# Changing a minibinder against the bacterial ribonuclease P protein component

The target is the protein component of bacterial ribonuclease P.

Target sequence: MTFPREARLVRRGEFDAVYRARRRRSSGHFTVFLRANALPHSRFGFSIKKALGNAVVRNRIRRRVREIVRCHQGEIPAGWDIVIHPKSAVARASFAGLRAELLQLLRDL

Starting binder sequence: LEEAENLIYDFYLAVHRAGDDATPSIYKAVSELGRKDYAEIAKLIAELEKDPSVSPKDLSALRDAKADLLEIVKGLEALQ

Modelled complex:
Amino acid sequence: MTFPREARLVRRGEFDAVYRARRRRSSGHFTVFLRANALPHSRFGFSIKKALGNAVVRNRIRRRVREIVRCHQGEIPAGWDIVIHPKSAVARASFAGLRAELLQLLRDL
Amino acid sequence: LEEAENLIYDFYLAVHRAGDDATPSIYKAVSELGRKDYAEIAKLIAELEKDPSVSPKDLSALRDAKADLLEIVKGLEALQ
Repeated sequence: MTFPREARLVRRGEFDAVYRARRRRSSGHFTVFLRANALPHSRFGFSIKKALGNAVVRNRIRRRVREIVRCHQGEIPAGWDIVIHPKSAVARASFAGLRAELLQLLRDL
Repeated sequence: LEEAENLIYDFYLAVHRAGDDATPSIYKAVSELGRKDYAEIAKLIAELEKDPSVSPKDLSALRDAKADLLEIVKGLEALQ
């Protein structure tokens, strides 16, 4: 199953279920919310809030985070619904630094 | 500790349910909830700081979440 279709959380109810599981991990640039699923793969929701900045800033954040997940799906454990909340500092961080940080955050699920 | 966590998750859920195209009055209501939750979490953190059974790691995580919550609230207030 590849990103982007079957590996995406898009429905509001899917996000609700993740938040209601009350499980999160946090790092300098991300908060991730987690819910175990019964699927042979993980699914990813991206929460890029208007509070993070204007459309240019948010689109930059969105592109960088999606690229990390798309390129590294095989390094992330299967069986999780994951909602990723980037923090505003993501826009100013190096791609390699963000990649290492996010993968570390998701490694021991 | 659990009470503070519940406020955090309930706020993230409220923000998600409001979405990106909510009316100004909905954004106002969610931001007012966020301000109320911010104040309540601050009180809970102050109490937890006096409790030796609460790990420094858990307190640090709550302080970070409180700061993150305020950033979201300020963004919502700018949308009103």

All structures and changes in binding described here are computed predictions, not measurements.

## E71Q and G75N

Replacing E71 with glutamine and G75 with asparagine in binder helix 3 leaves predicted binding about the same. Q71 loses the glutamate's hydrogen bond to target S88, while N75 gains one to the backbone of target A51. These changes may offset each other. The starting binder remains the parent sequence.

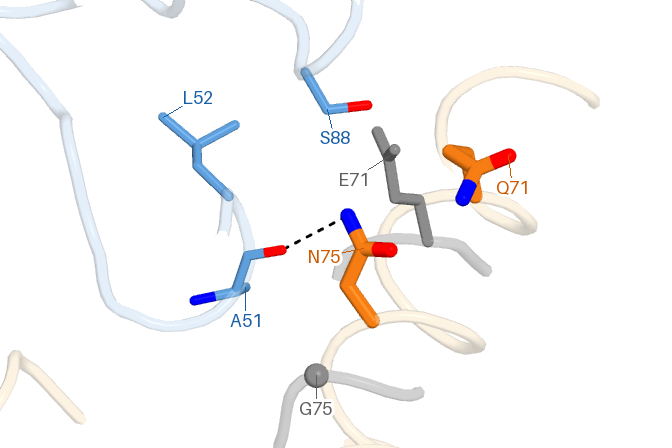
G75N and E71Q near target A51, L52 and S88, with old side chains gray, new ones orange and target residues blue. Dashes in these pictures mark polar contacts in a single prediction; only those that persist from model to model count as bonds in the text.

## R17M and G75W

This candidate, R17M with G75W, is expected to hurt. The binder cannot be placed reliably, so any explanation is an inference. Methionine cannot keep the salt bridge from helix 1 to target D16, and tryptophan may be too bulky where glycine only grazes target A51.

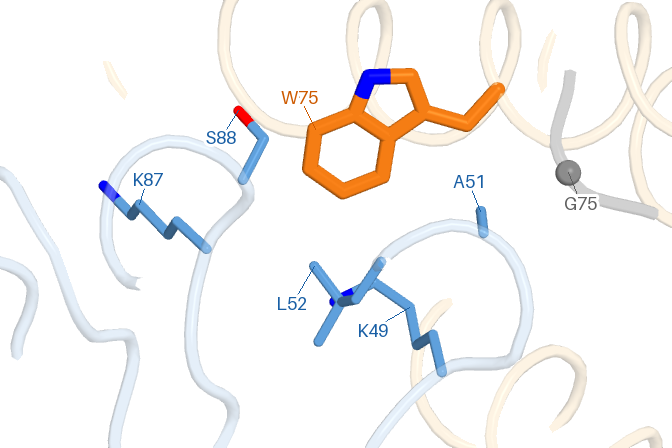
G75W with target K49, A51, L52, K87 and S88.

## E5F and L13Y

Together, E5F and L13Y in helix 1 are predicted to destabilize the complex, and its geometry becomes uncertain. In the parent sequence, E5 forms a salt bridge with target R24, and L13 rests against target D16 and R20. Either the lost charge pair or the added aromatic bulk could be responsible.

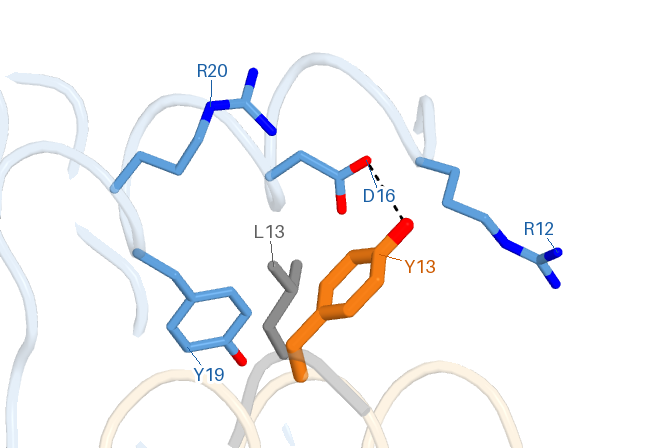
L13Y beside target R12, D16, Y19 and R20.

## N6E and I72M

Little change is expected from N6E with I72M. Binder E6 gains a salt bridge to target R22, while position 72 trades a glancing contact with target A51 for one with target H85. Binder H16 and R17 lose hydrogen bonds to target R12, possibly cancelling the gain. Neither replacement is kept.

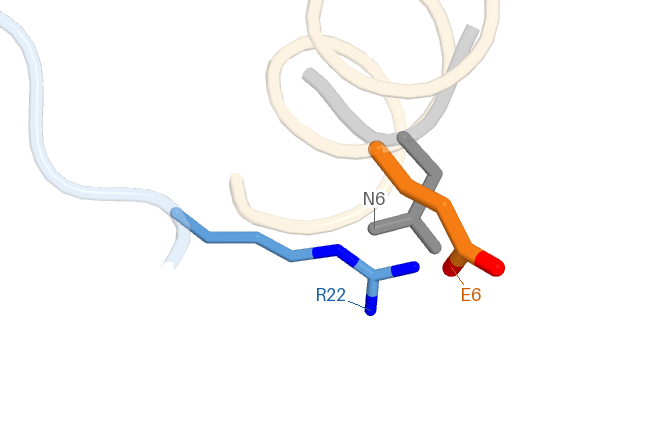
N6E next to target R22.

## K74E

On its own, K74E is predicted to be neutral and is not adopted. Neither lysine nor glutamate at this helix 3 position makes lasting contact with the target.

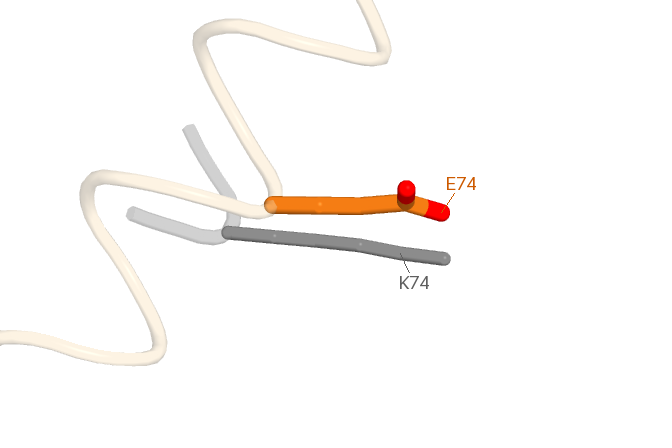
K74E, with no target residue near enough to draw.

## D37Y and E71F

The pair D37Y and E71F is predicted to stabilize the complex, and this candidate becomes the parent sequence. F71 gives up a hydrogen bond to target S88 but lays its ring against target A51, L52 and S88. Nearby, binder D64 gains a hydrogen bond to target S26 and a salt bridge to target K87.

Position 37, in helix 2, makes no steady contact before or after. Covering a nonpolar patch with F71 is therefore the likelier cause, although neither replacement is tested alone.

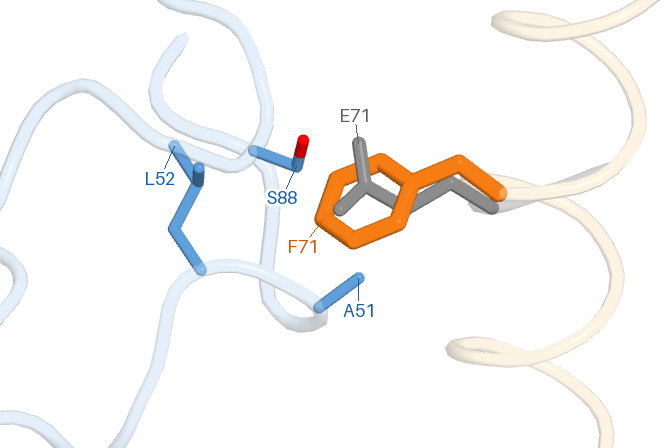
E71F against target A51, L52 and S88.

## Y9W and R17D

Combining Y9W and R17D in helix 1 is expected to hurt badly, and no dependable arrangement emerges. Binder R17 normally pairs with target D16, so aspartate may turn attraction into repulsion. Tryptophan also removes the tyrosine that hydrogen-bonds to target R24, and this candidate cannot separate the effects.

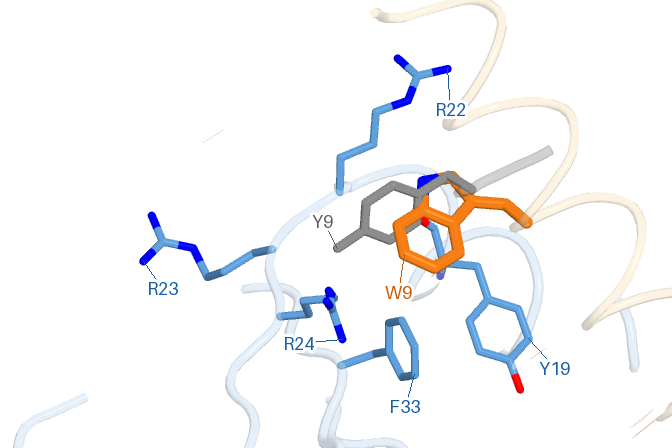
Y9W among target Y19, R22, R23, R24 and F33.

## Y9F and H16N

With Y9F and H16N, predicted binding holds level, and the parent sequence stays. F9 loses the hydrogen bond to target R24 but still lies against target R22, R24 and F33, suggesting that the ring matters more than the hydroxyl. N16 leaves target F15, keeps target Y19 and hydrogen-bonds with target R12, which may compensate.

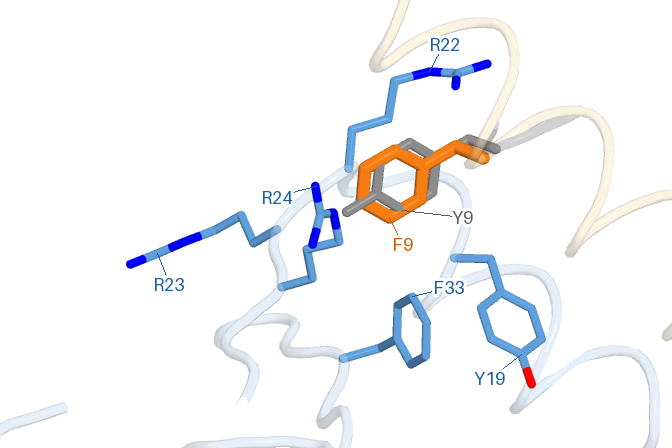
Y9F among target Y19, R22, R23, R24 and F33.

## Y9W

Alone, Y9W is predicted to destabilize the complex. The larger ring adds contact with target Y19 and R23 but loses the hydrogen bond to target R24. Binder Y12 also comes away from target Y19 and H85, and binder L13 from target D16. Tryptophan may gain its contacts at its neighbors' expense.

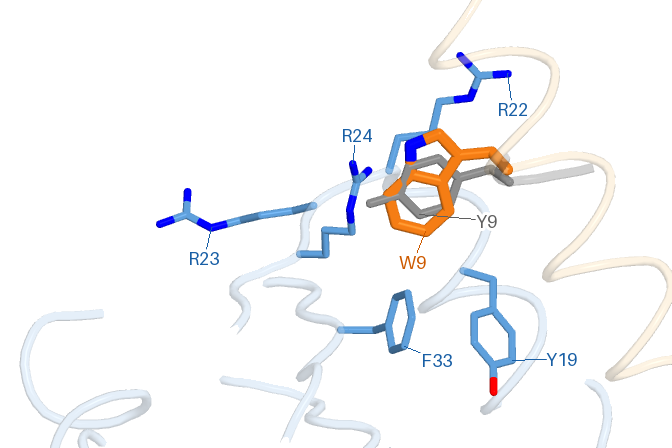
Y9W with target Y19, R22, R23, R24 and F33.

## E5Q and G75L

Strong destabilization is predicted for E5Q with G75L, leaving the binder's position unresolved. Neutral glutamine cannot maintain the salt bridge to target R24, and leucine may crowd helix 3 near target A51. Either could contribute.

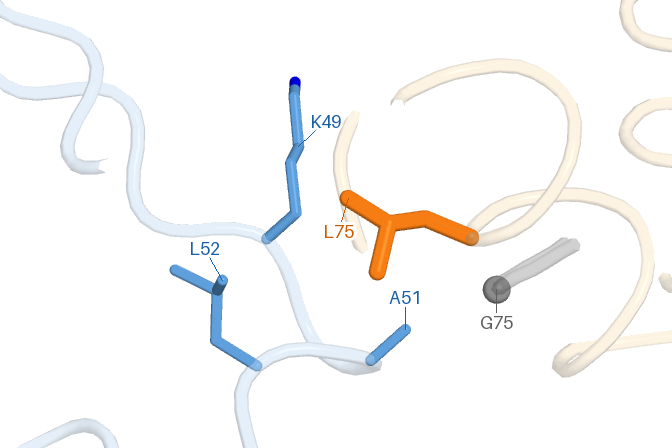
G75L near target K49, A51 and L52.

## E5H and L13K

E5H and L13K together are expected to hurt severely. There is no trustworthy structure to inspect, but histidine removes the negative charge facing target R24. Lysine brings a positive charge to where leucine touches target D16, Y19 and R20, and that arginine may repel it.

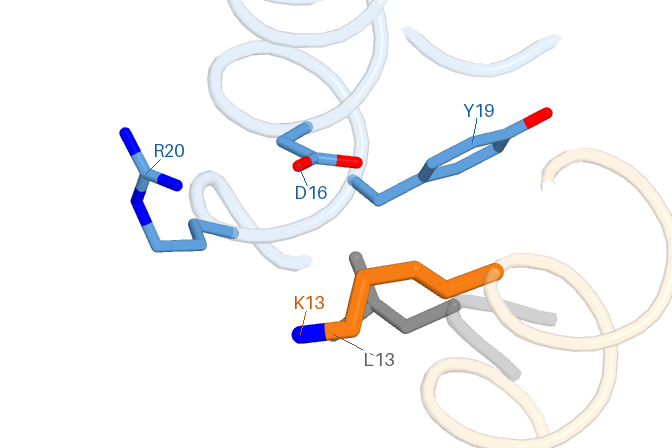
L13K beside target D16, Y19 and R20.

## L1P and Y9W

Pairing L1P with Y9W is expected to help, and both enter the parent sequence. W9 again spreads across target Y19, R22, R23, R24 and F33, while binder D68 gains a hydrogen bond to target H85.

Because Y9W alone is unfavorable in the same background, L1P makes the difference here. Yet this N-terminal position has no steady contact with the target, so direct contacts do not explain the reversal.

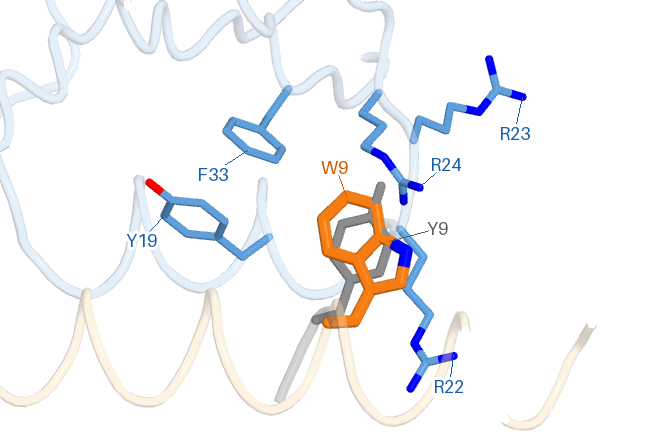
Y9W surrounded by target Y19, R22, R23, R24 and F33.

## H16Q and L33Q

The candidate carrying H16Q and L33Q is predicted to destabilize the complex. Q16 stays against target F15 and Y19 but loses histidine's contact with target R12, including a hydrogen bond to its backbone. Binder position 33 lies off the interface in helix 2, though a polar replacement there could affect the fold.

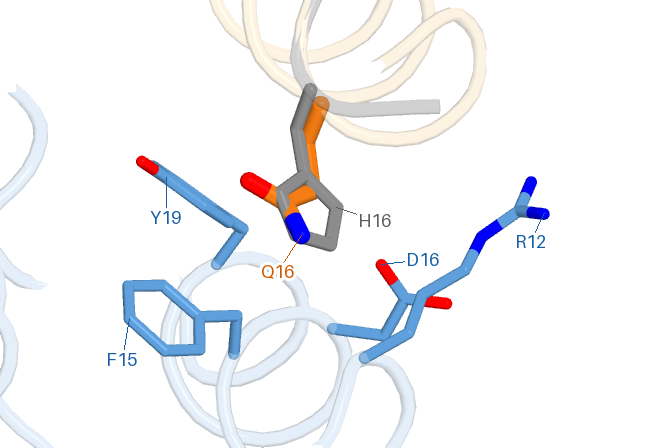
H16Q near target R12, F15, D16 and Y19.

## V15I and H16Q

V15I with H16Q is expected to hurt. I15 touches target K49 as valine does, while Q16 again lets go of target R12, and binder D68 loses its hydrogen bond to target H85. Suspicion falls on H16Q, the replacement shared with the previous candidate, though neither pair isolates it.

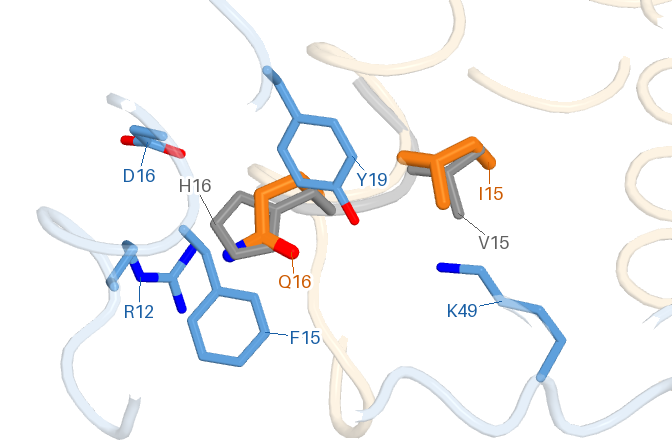
H16Q and V15I with target R12, F15, D16, Y19 and K49.

## G75T

G75T by itself is predicted to destabilize the complex greatly, with no reliable placement of the binder. Threonine branches close to the backbone and may not fit beside target A51. Size cannot be the whole explanation, since asparagine is tolerated earlier, although there it forms a hydrogen bond and has binder Q71 rather than F71 nearby.

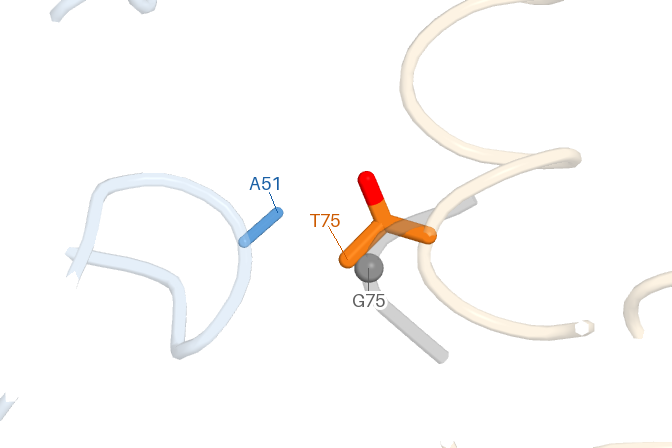
G75T next to target A51.

## K74E

Applied to the current parent sequence, K74E is expected to help and is carried forward. Position 74 still has no persistent partner, so contacts do not account for the gain. Extra negative charge may suit this arginine- and lysine-rich target, but the earlier neutral result suggests that any benefit depends on the rest of the binder.

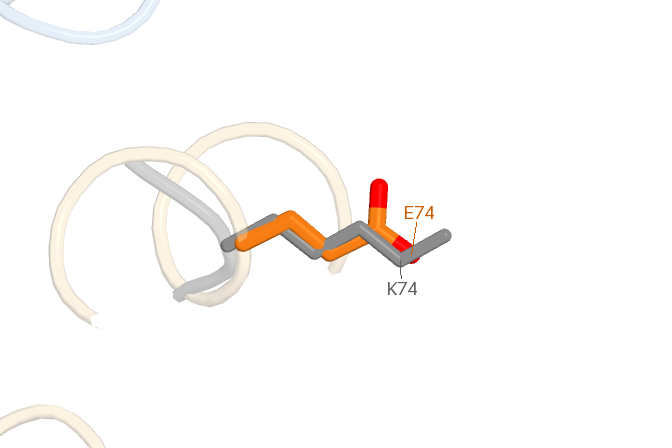
K74E, with no target residue within drawing distance.

## H16Q

As a single replacement, H16Q is expected to hurt greatly. In this parent sequence, H16 hydrogen-bonds to target D16 and sits against target F15 and Y19. Glutamine keeps the aromatic neighbors but loses the bond, and binder D68 disengages from target H85 and K87. Given the tolerated asparagine, a well-placed hydrogen bond may matter more here than a ring.

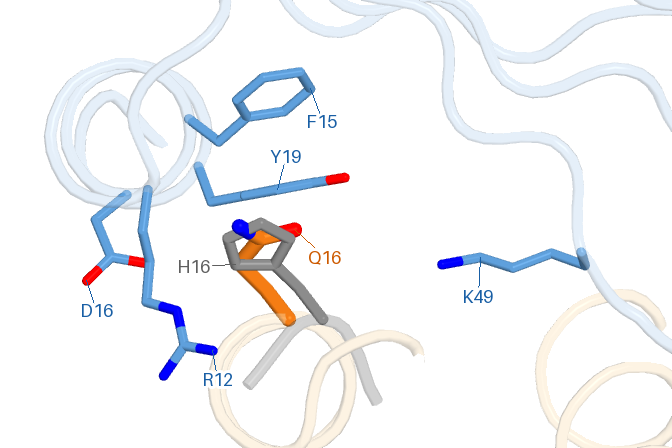
H16Q with target R12, F15, D16, Y19 and K49.

## W9S and Y12F

A large loss of stability is predicted for W9S with Y12F. Serine reaches only target R22, giving up target Y19, R23, R24 and F33. F12 preserves tyrosine's contacts and adds target H85, while binder D64 and D68 lose their polar links to the target. Removing the large ring at position 9 is the likelier cause, though it is not isolated.

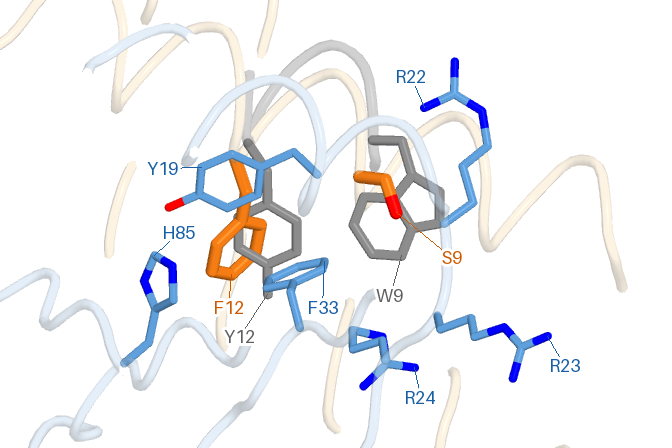
W9S and Y12F with target Y19, R22, R23, R24, F33 and H85.

## H16Q and G75T

Together, H16Q and G75T are predicted to destabilize the complex sharply. The binding geometry is too uncertain to give new contacts. Each replacement is also unfavorable alone, and neither appears to rescue the other.

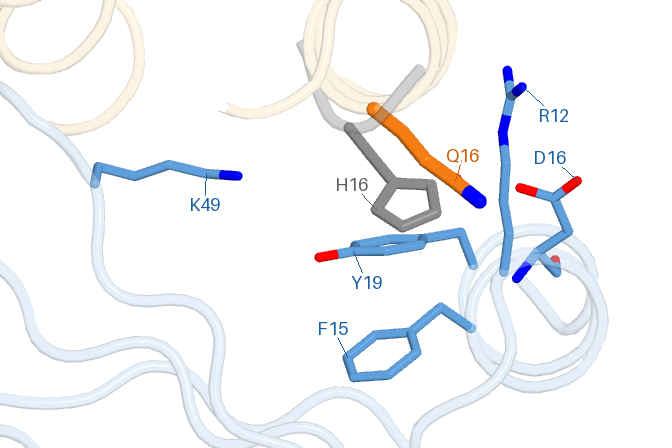
H16Q laid onto the earlier design's pose, with target R12, F15, D16, Y19 and K49.

## The design with L1P, Y9W, D37Y, E71F and K74E

The best design carries these five replacements. It is predicted to form a far more stable complex than the starting binder, and its interface is modelled with confidence.

Final sequence: PEEAENLIWDFYLAVHRAGDDATPSIYKAVSELGRKYYAEIAKLIAELEKDPSVSPKDLSALRDAKADLLFIVEGLEALQ

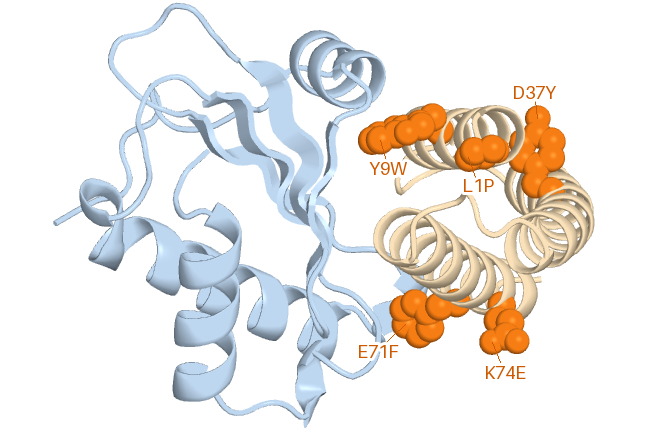
The whole final complex, with the target pale blue, the binder pale orange and side chains that differ from the start as orange spheres.

## What this target wants from a binder

On binder helix 1, the predictions favor aromatic rings at positions 9 and 12, covering target Y19, F33 and the stretch from R22 to R24. Tryptophan at 9 improves on tyrosine only alongside L1P. Position 16 appears to need both packing and a hydrogen bond, which histidine supplies. E5, paired with target R24, and binder R17 seem worth keeping, though both are changed only in combinations.

On helix 3, the predictions favor phenylalanine at 71, introduced with D37Y, against target A51, L52 and S88. Binder D64 and D68 provide polar contacts to target S26, H85 and K87, and glutamate at 74 can help without touching the target.

The changes to avoid, according to the predictions, are glutamine at binder position 16 and threonine at 75, and probably also leucine or tryptophan at 75 and a small side chain at 9.